A tryptophan lies on the face of a β-sheet in the tail terminator, amid small, polar and aromatic side chains and between loops that carry acidic residues. This surface is the target of a helical minibinder of 66 residues. All structures and outcomes described here come from computation, and none has been measured.

Target sequence: MALIFDAKVALFEAMKATVPADVQCTFAETGDNSRRKQVWLGATTDDDLAPAAMRSGAKPTNVTGYVEAHAVVTTPGNPIDAERAVYAIRDHVKEACGALNADLASVPGLLDVRPESASVESTETTDGAYSALTVRVRVRGRVYQ

Starting binder: SIKAQNEEFFKLLQKYHKDLKEAKAEGKEIGFLMLMQRFKFALKDANFPLSDENKKLAEEIFALAQ

Co-folded model of the target and the binder:
């Protein structure tokens, strides 16, 4: 539990350092829709395995979990531009994961952070286009209870 | 607390409701679709039990797409 949250915070800080200034980057959805490019972190899921040894004392537990990142881009232009921009944001999230993996000691117990999958949807109408991105980031760690 | 989480979520949904109504009234199709997607993300990301008030507001927001 705490490991996944600590990893989410670290991922957010890495994303803030990685995404360009024209992309609004927030820890959560804020409702601010004034920016055309936005990325934020969303749901977390713990894949808590029952410890192989449910026991008292300070025993290490392997933790696997997920953090989702969402992005939206709107444009008055064509849908290719909107989709290209969300793929660029996906690449920035991947770079942020890489930066965090280069500094795992900064998050006690963290072993790995990796983008596992991404989905992109794009839509065009007569007044513009938008693309939406979700990146599912896998977090692995080992914690003592 | 769950109460505090629902109070903040209610403010967020009220903003979506207002912005979606405005986009619909102004014929801004792409803005409406984008805001609807963000609303759907926010619902999925809510990891606390929603109050009846928020459930009702979410239903009203979905109805705007019909």
């Amino acid at each position: 539990m705490a490991l996944i949250f600590d990893a989410k915070v670290a991922l957010f800080e890495a994303m803030k350092a990685t995404v360009p200034a024209d992309v609004q980057c927030t820890f959560a959805e804020t409702g601010d829709n004034s920016r055309r490019k936005q990325v934020w972190l969303g749901a977390t899921t713990d894949d808590d395995l029952a410890p192989a040894a449910m026991r008292s004392g300070a025993k290490p537990t392997n933790v696997t979990g997920y953090v989702e990142a969402h992005a939206v881009v709107t444009t008055p232009g064509n849908p290719i531009d909107a989709e290209r921009a969300v793929y660029a944001i996906r690449d920035h999230v991947k770079e942020a994961c890489g930066a965090l993996n280069a500094d795992l000691a900064s998050v006690p117990g963290l072993l790995d952070v990796r983008p596992e999958s991404a989905s992109v949807e794009s839509t065009e109408t007569t007044d513009g286009a938008y693309s939406a991105l979700t990146v599912r980031v896998r977090v692995r760690g080992r914690v003592y209870q | 607390s769950i109460k505090a989480q629902n109070e903040e979520f209610f403010k967020l949904l009220q903003k979506y409701h207002k912005d979606l109504k405005e986009a619909k009234a102004e014929g801004k199709e792409i803005g409406f679709l984008m805001l609807m997607q963000r609303f759907k993300f926010a619902l999925k990301d809510a990891n606390f039990p929603l109050s009846d008030e928020n459930k009702k507001l979410a239903e009203e927001i979905f109805a705007l797409a019909q």

The binder's second helix crosses that tryptophan, W40, while its first helix meets the target loop from E29 to N33. Each variant is built on and compared with the baseline, the best design so far.

## K15T and D45L

Binder K15, in the first helix, hydrogen-bonds to the backbone of target G31. D45, in the second, lies against target G42 and A43, near E68, and hydrogen-bonds to H70 and the A43 backbone. With both replacements, the binder is predicted to end up binding far worse. No reliable arrangement of the complex emerges, so the lost hydrogen bonds are only a possible cause.

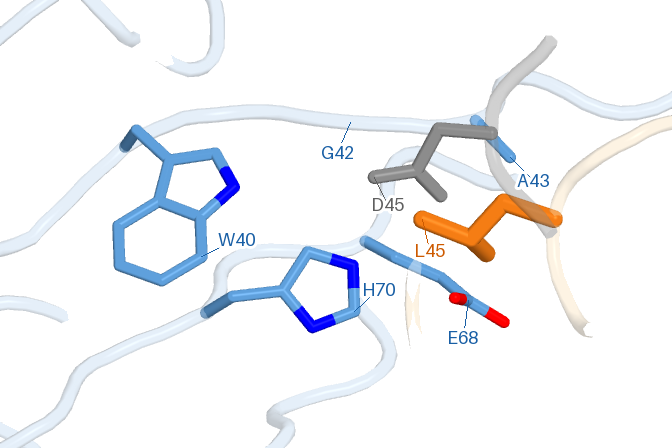
D45L near target G42, A43, E68 and H70, with the old side chain gray, the new one orange and target residues blue. The close-ups each come from a single predicted structure, whose polar contacts are dashed; the text counts only contacts that most of the models share.

## K15R and M34N

Binder K15 meets target G31, and M34, in the second helix, rests on target V72, T74 and Y130. Versus the baseline, this variant is predicted to be the weaker binder. R15 touches G31 without the hydrogen bond, and the shorter, polar N34 no longer reaches V72. Either loss could contribute.

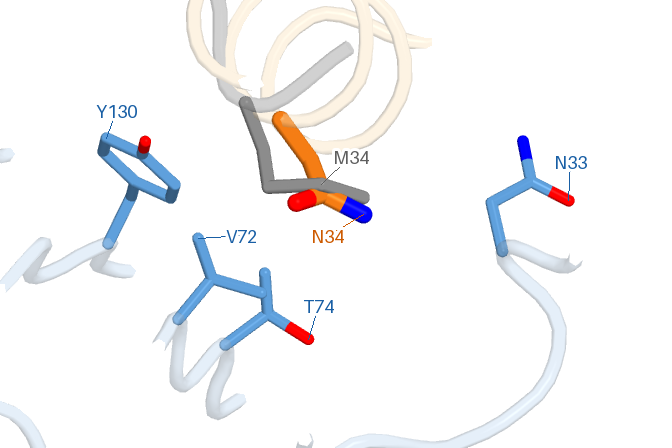
M34N beside target V72, T74 and Y130.

## R38V

Binder R38, in the second helix, forms a salt bridge with target E29, hydrogen-bonds to Q38 and the D32 backbone, and lies against W40 and V72. The R38V variant is expected to bind far less strongly. It cannot be placed with confidence, plausibly because valine lacks the charge and reach for those polar interactions.

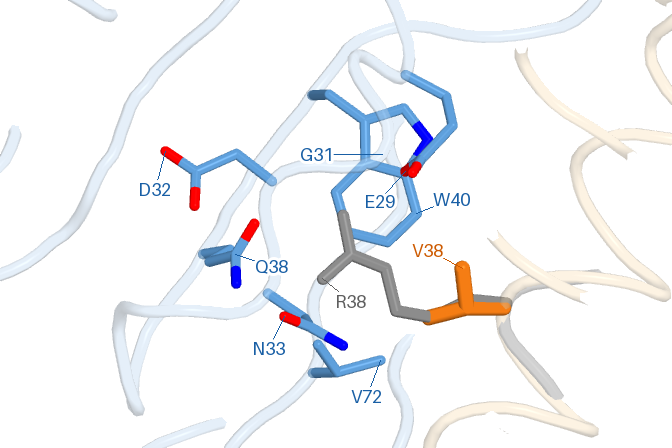
R38V overlaid on the baseline, among target E29, D32, Q38 and W40.

## R38L

Leucine is a larger nonpolar replacement for binder R38, which links target E29 and W40. When it is introduced into the baseline, predicted binding is greatly weakened. The binding geometry is again uncertain, suggesting that added hydrophobic bulk does not make up for arginine's polar contacts.

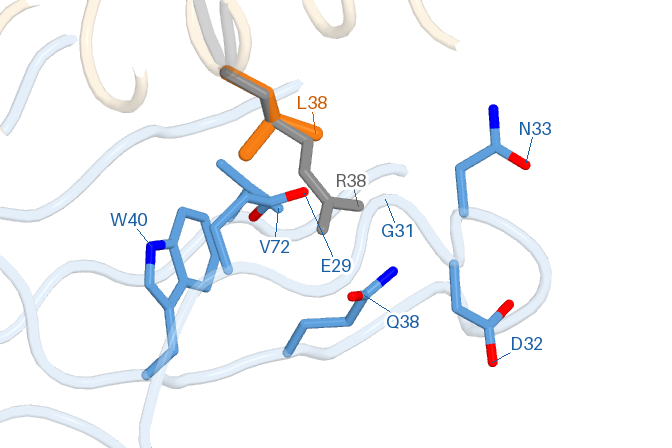
R38L overlaid on the baseline, among target E29, Q38, W40 and V72.

## D19V and L33E

Binder D19, in the first helix, hydrogen-bonds to target N33, while binder L33, in the second, leans on target Y130. With these replacements, modelled binding ends up worse. V19 has no lasting contact, E33 still meets Y130, and binder K15 shifts its hydrogen bond from the backbone of target G31 to that of T30. The lost bond to N33 or the charge beside an aromatic ring may be responsible.

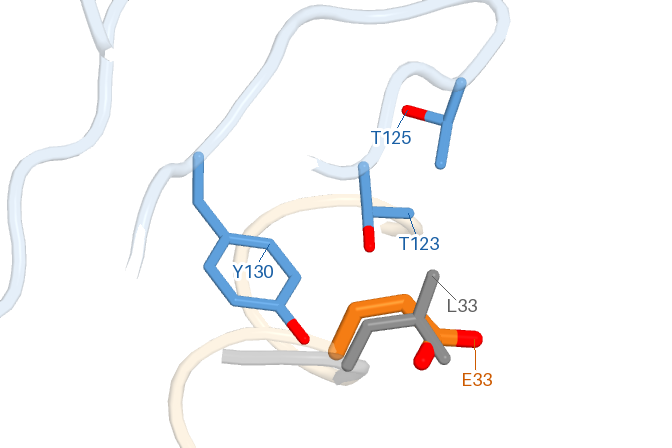
L33E near target T123, T125 and Y130.

## I30V and F41W

Both positions are in the binder's second helix: I30 touches target T125 and D127 through Y130, and F41 covers target W40, H70 and A132. Versus the baseline, this variant is predicted to be the stronger binder. V30 gives up T125 but keeps its backbone hydrogen bond to D127, while W41 adds target V72 and L133. Broader coverage of the sheet is a likely reason, although neither replacement is tested alone. Both enter the baseline.

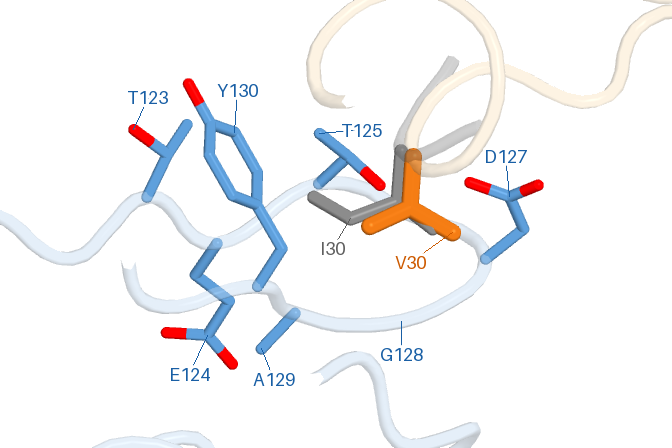
I30V beside target T125, D127, G128, A129 and Y130.

## D19T and M34F

Binder D19 hydrogen-bonds to target N33, and M34 spans target V72, T74 and Y130. The variant is expected to bind much less strongly. T19 only grazes N33, F34 exchanges Y130 for N33, and binder V30 picks up target T125. Threonine may be too short, or the rigid ring may fit less well than flexible methionine.

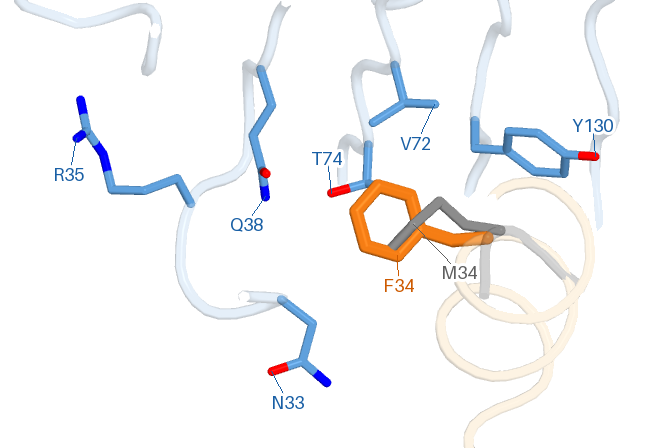
M34F among target N33, V72, T74 and Y130.

## E29N and W41Y

Binder E29, in the second helix, touches target T125 and sits near the like-charged D127; binder W41 covers the sheet around target W40. When these replacements are introduced, predicted binding is weakened. N29 gains a hydrogen bond to target T126, but Y41 loses target V72 and L133. The reduced coverage may outweigh any relief of charge repulsion.

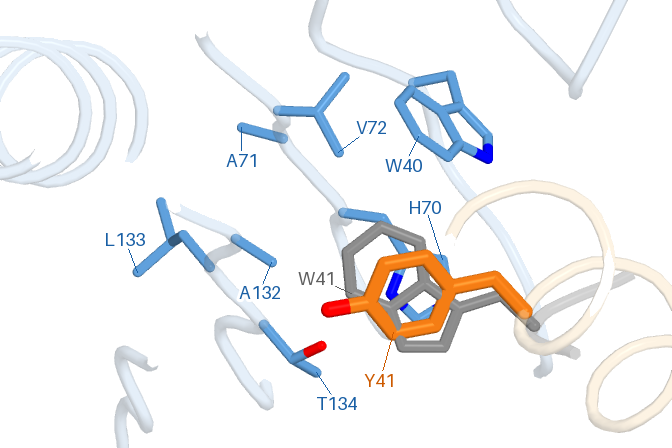
W41Y near target W40, H70, V72 and A132.

## L33S, M34F and D45Y

Binder L33 and M34 both touch target Y130, and D45 lies against target G42 and A43. With all three replaced, the binder is computed to bind far worse. No dependable model of the contacts results, though tyrosine might crowd the strand and serine would offer Y130 little nonpolar surface.

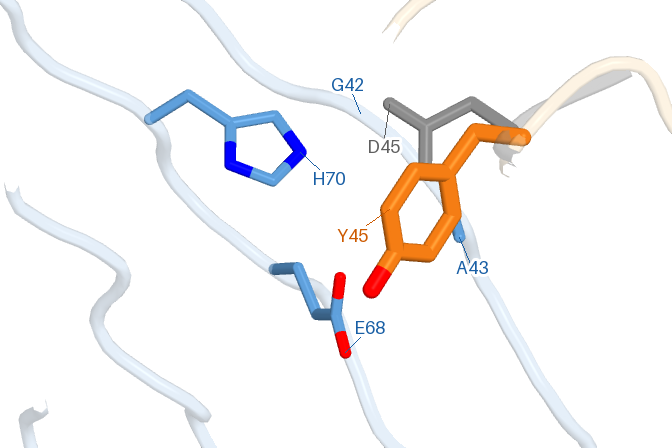
D45Y overlaid on the baseline, near target G42, A43, E68 and H70.

## A65G

Binder A65, in the third helix, has no persistent contact with the target. Versus the baseline, the variant is predicted to be about as good a binder. Glycine also stays clear of the interface, which probably explains the tolerance. The baseline keeps alanine.

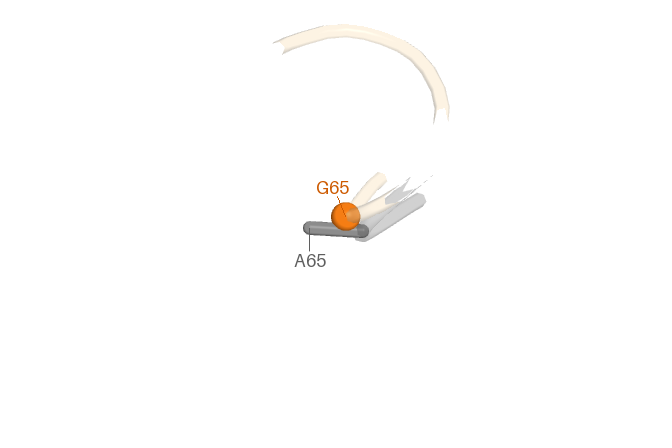
A65G, with no target residue near enough to draw.

## E29R and W41N

Binder E29 adjoins target T125 and D127, while W41 rests on target W40 and its neighbours. The variant is expected to bind far less strongly. Its position on the target is unresolved. Losing the large ring is a plausible cause, but cannot be separated from the charge reversal.

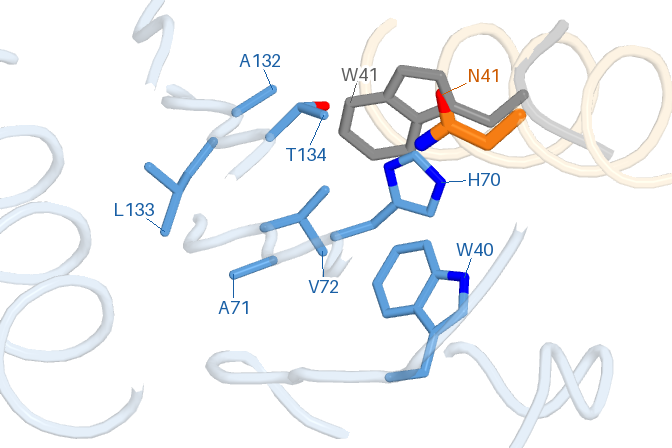
W41N near target W40, H70, V72 and A132.

## Y16H, E29L and W41H

Binder Y16, in the first helix, touches and hydrogen-bonds to target E29. The binder's own E29 meets target T125 and D127, and W41 covers the sheet. When all three replacements are introduced, modelled binding is greatly weakened. No trustworthy complex is obtained; histidine may be too small and polar for one or both aromatic positions.

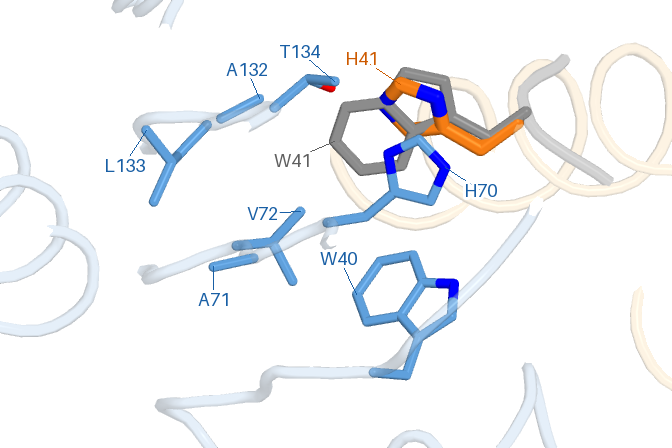
W41H near target W40, H70, A132 and L133.

## A4E, D19E and W41Y

Binder A4, in the first helix, is off the interface, D19 bonds to target N33, and W41 reaches from target W40 to L133. With this combination, predicted binding ends up far worse. E4 stays uninvolved, E19 preserves the hydrogen bond, and Y41 bonds to target T134 but loses V72 and L133. Binder Y16 and M34 also lose their packing against target E29 and Y130, respectively, so looser packing overall may be the cause.

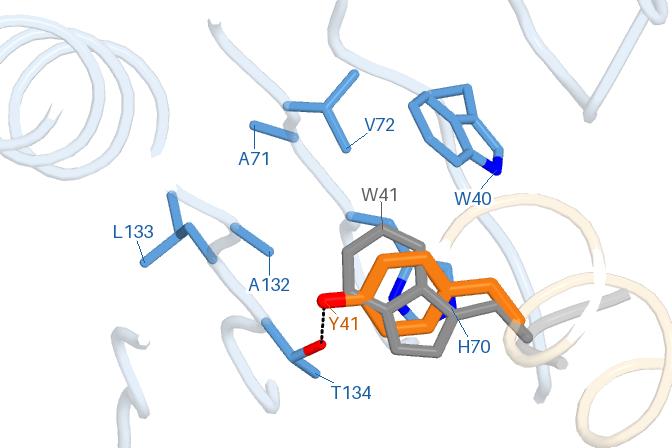
W41Y near target W40, H70, A132 and T134.

## E22K, V30T and G31K

Binder E22 and G31, in the first and second helices, lack stable target contacts, whereas V30 lies along target D127 to Y130. Versus the baseline, this variant is predicted to be the stronger binder. Binder T30 adds hydrogen bonds to target T125, D127 and the G128 backbone and touches T74. K31 bonds to target N33, while K22 remains free. The new polar contacts may outweigh the backbone partners lost by binder K15 and D45, target G31 and A43, though individual contributions are unknown. All three replacements enter the baseline.

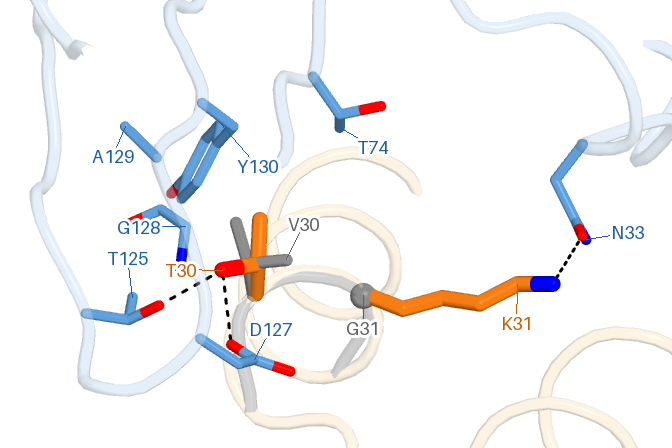
V30T and G31K with target N33, T74, T125, D127 and G128.

## R38V and W41I

Binder R38 pairs with target E29 and, like W41, lies on target W40 and V72. The variant is expected to bind less strongly. V38 touches E29, W40 and V72 without polar bonds, and I41 retains only target W40 and H70. Binder D19 releases target N33, K31 switches to that residue's backbone, and Q37 meets target Y130. Both the lost salt bridge and the reduced coverage may contribute.

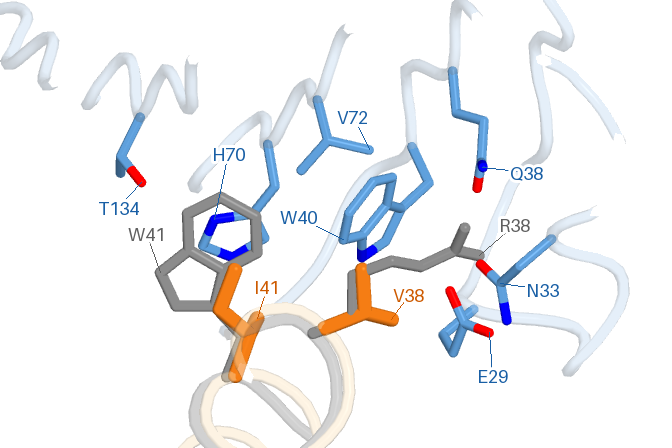
R38V and W41I with target E29, W40, H70 and V72.

## Y16F

Binder Y16 rests against target E29 and hydrogen-bonds to it; phenylalanine lacks its hydroxyl. When Y16F is introduced into the baseline, predicted binding is improved. F16 keeps the packing without the bond, and binder Q37 gains contact with target Y130. These contacts do not clearly explain the gain, though the bond may not have repaid the cost of stripping water from the hydroxyl. The replacement is retained.

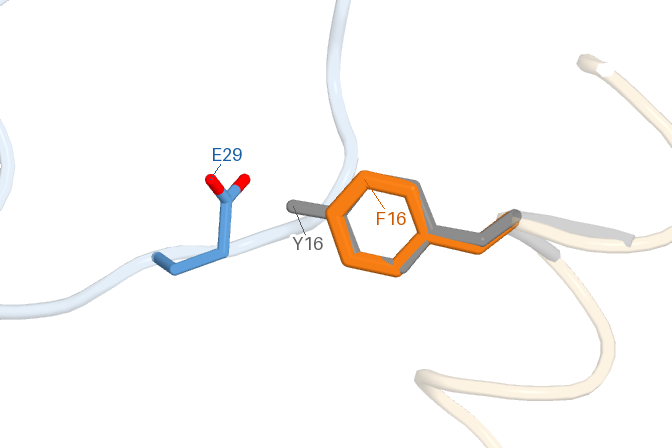
Y16F beside target E29.

## The resulting design

The best design carries Y16F, E22K, I30T, G31K and F41W, and is predicted to bind far better than the starting binder.

Final sequence: SIKAQNEEFFKLLQKFHKDLKKAKAEGKETKFLMLMQRFKWALKDANFPLSDENKKLAEEIFALAQ

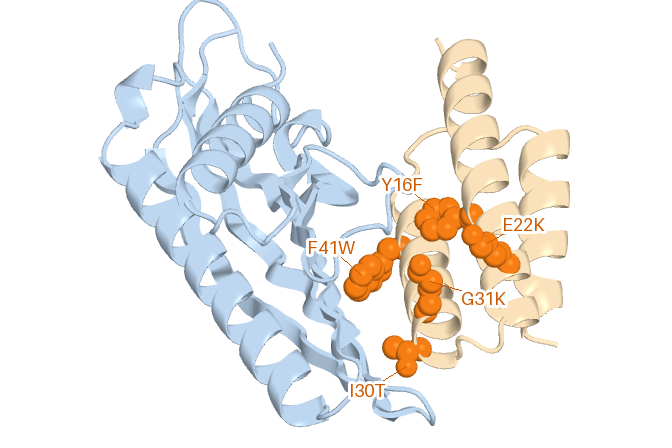
The whole final complex, with the target pale blue, the binder pale orange and side chains that differ from the start as orange spheres.

The predictions favor an interface carried by the binder's second helix, with arginine at position 38 to pair with target E29 and tryptophan at 41 to cover the sheet around target W40. Around these, they favor binder L33 and M34 against target Y130, D45 toward target H70, T30 bonding to the target's D127 loop, and D19 and K31 toward target N33. At binder position 16, phenylalanine is preferred to tyrosine.

Among these positions, only 16 and 38 are tested in isolation, so the other preferences are inferred from combinations. On that evidence, the replacements to avoid in the binder are aliphatic residues at 38, smaller side chains at 41, polar ones at 33 or 34, a ring at 34, bulky uncharged ones at 45, and valine or threonine at 19.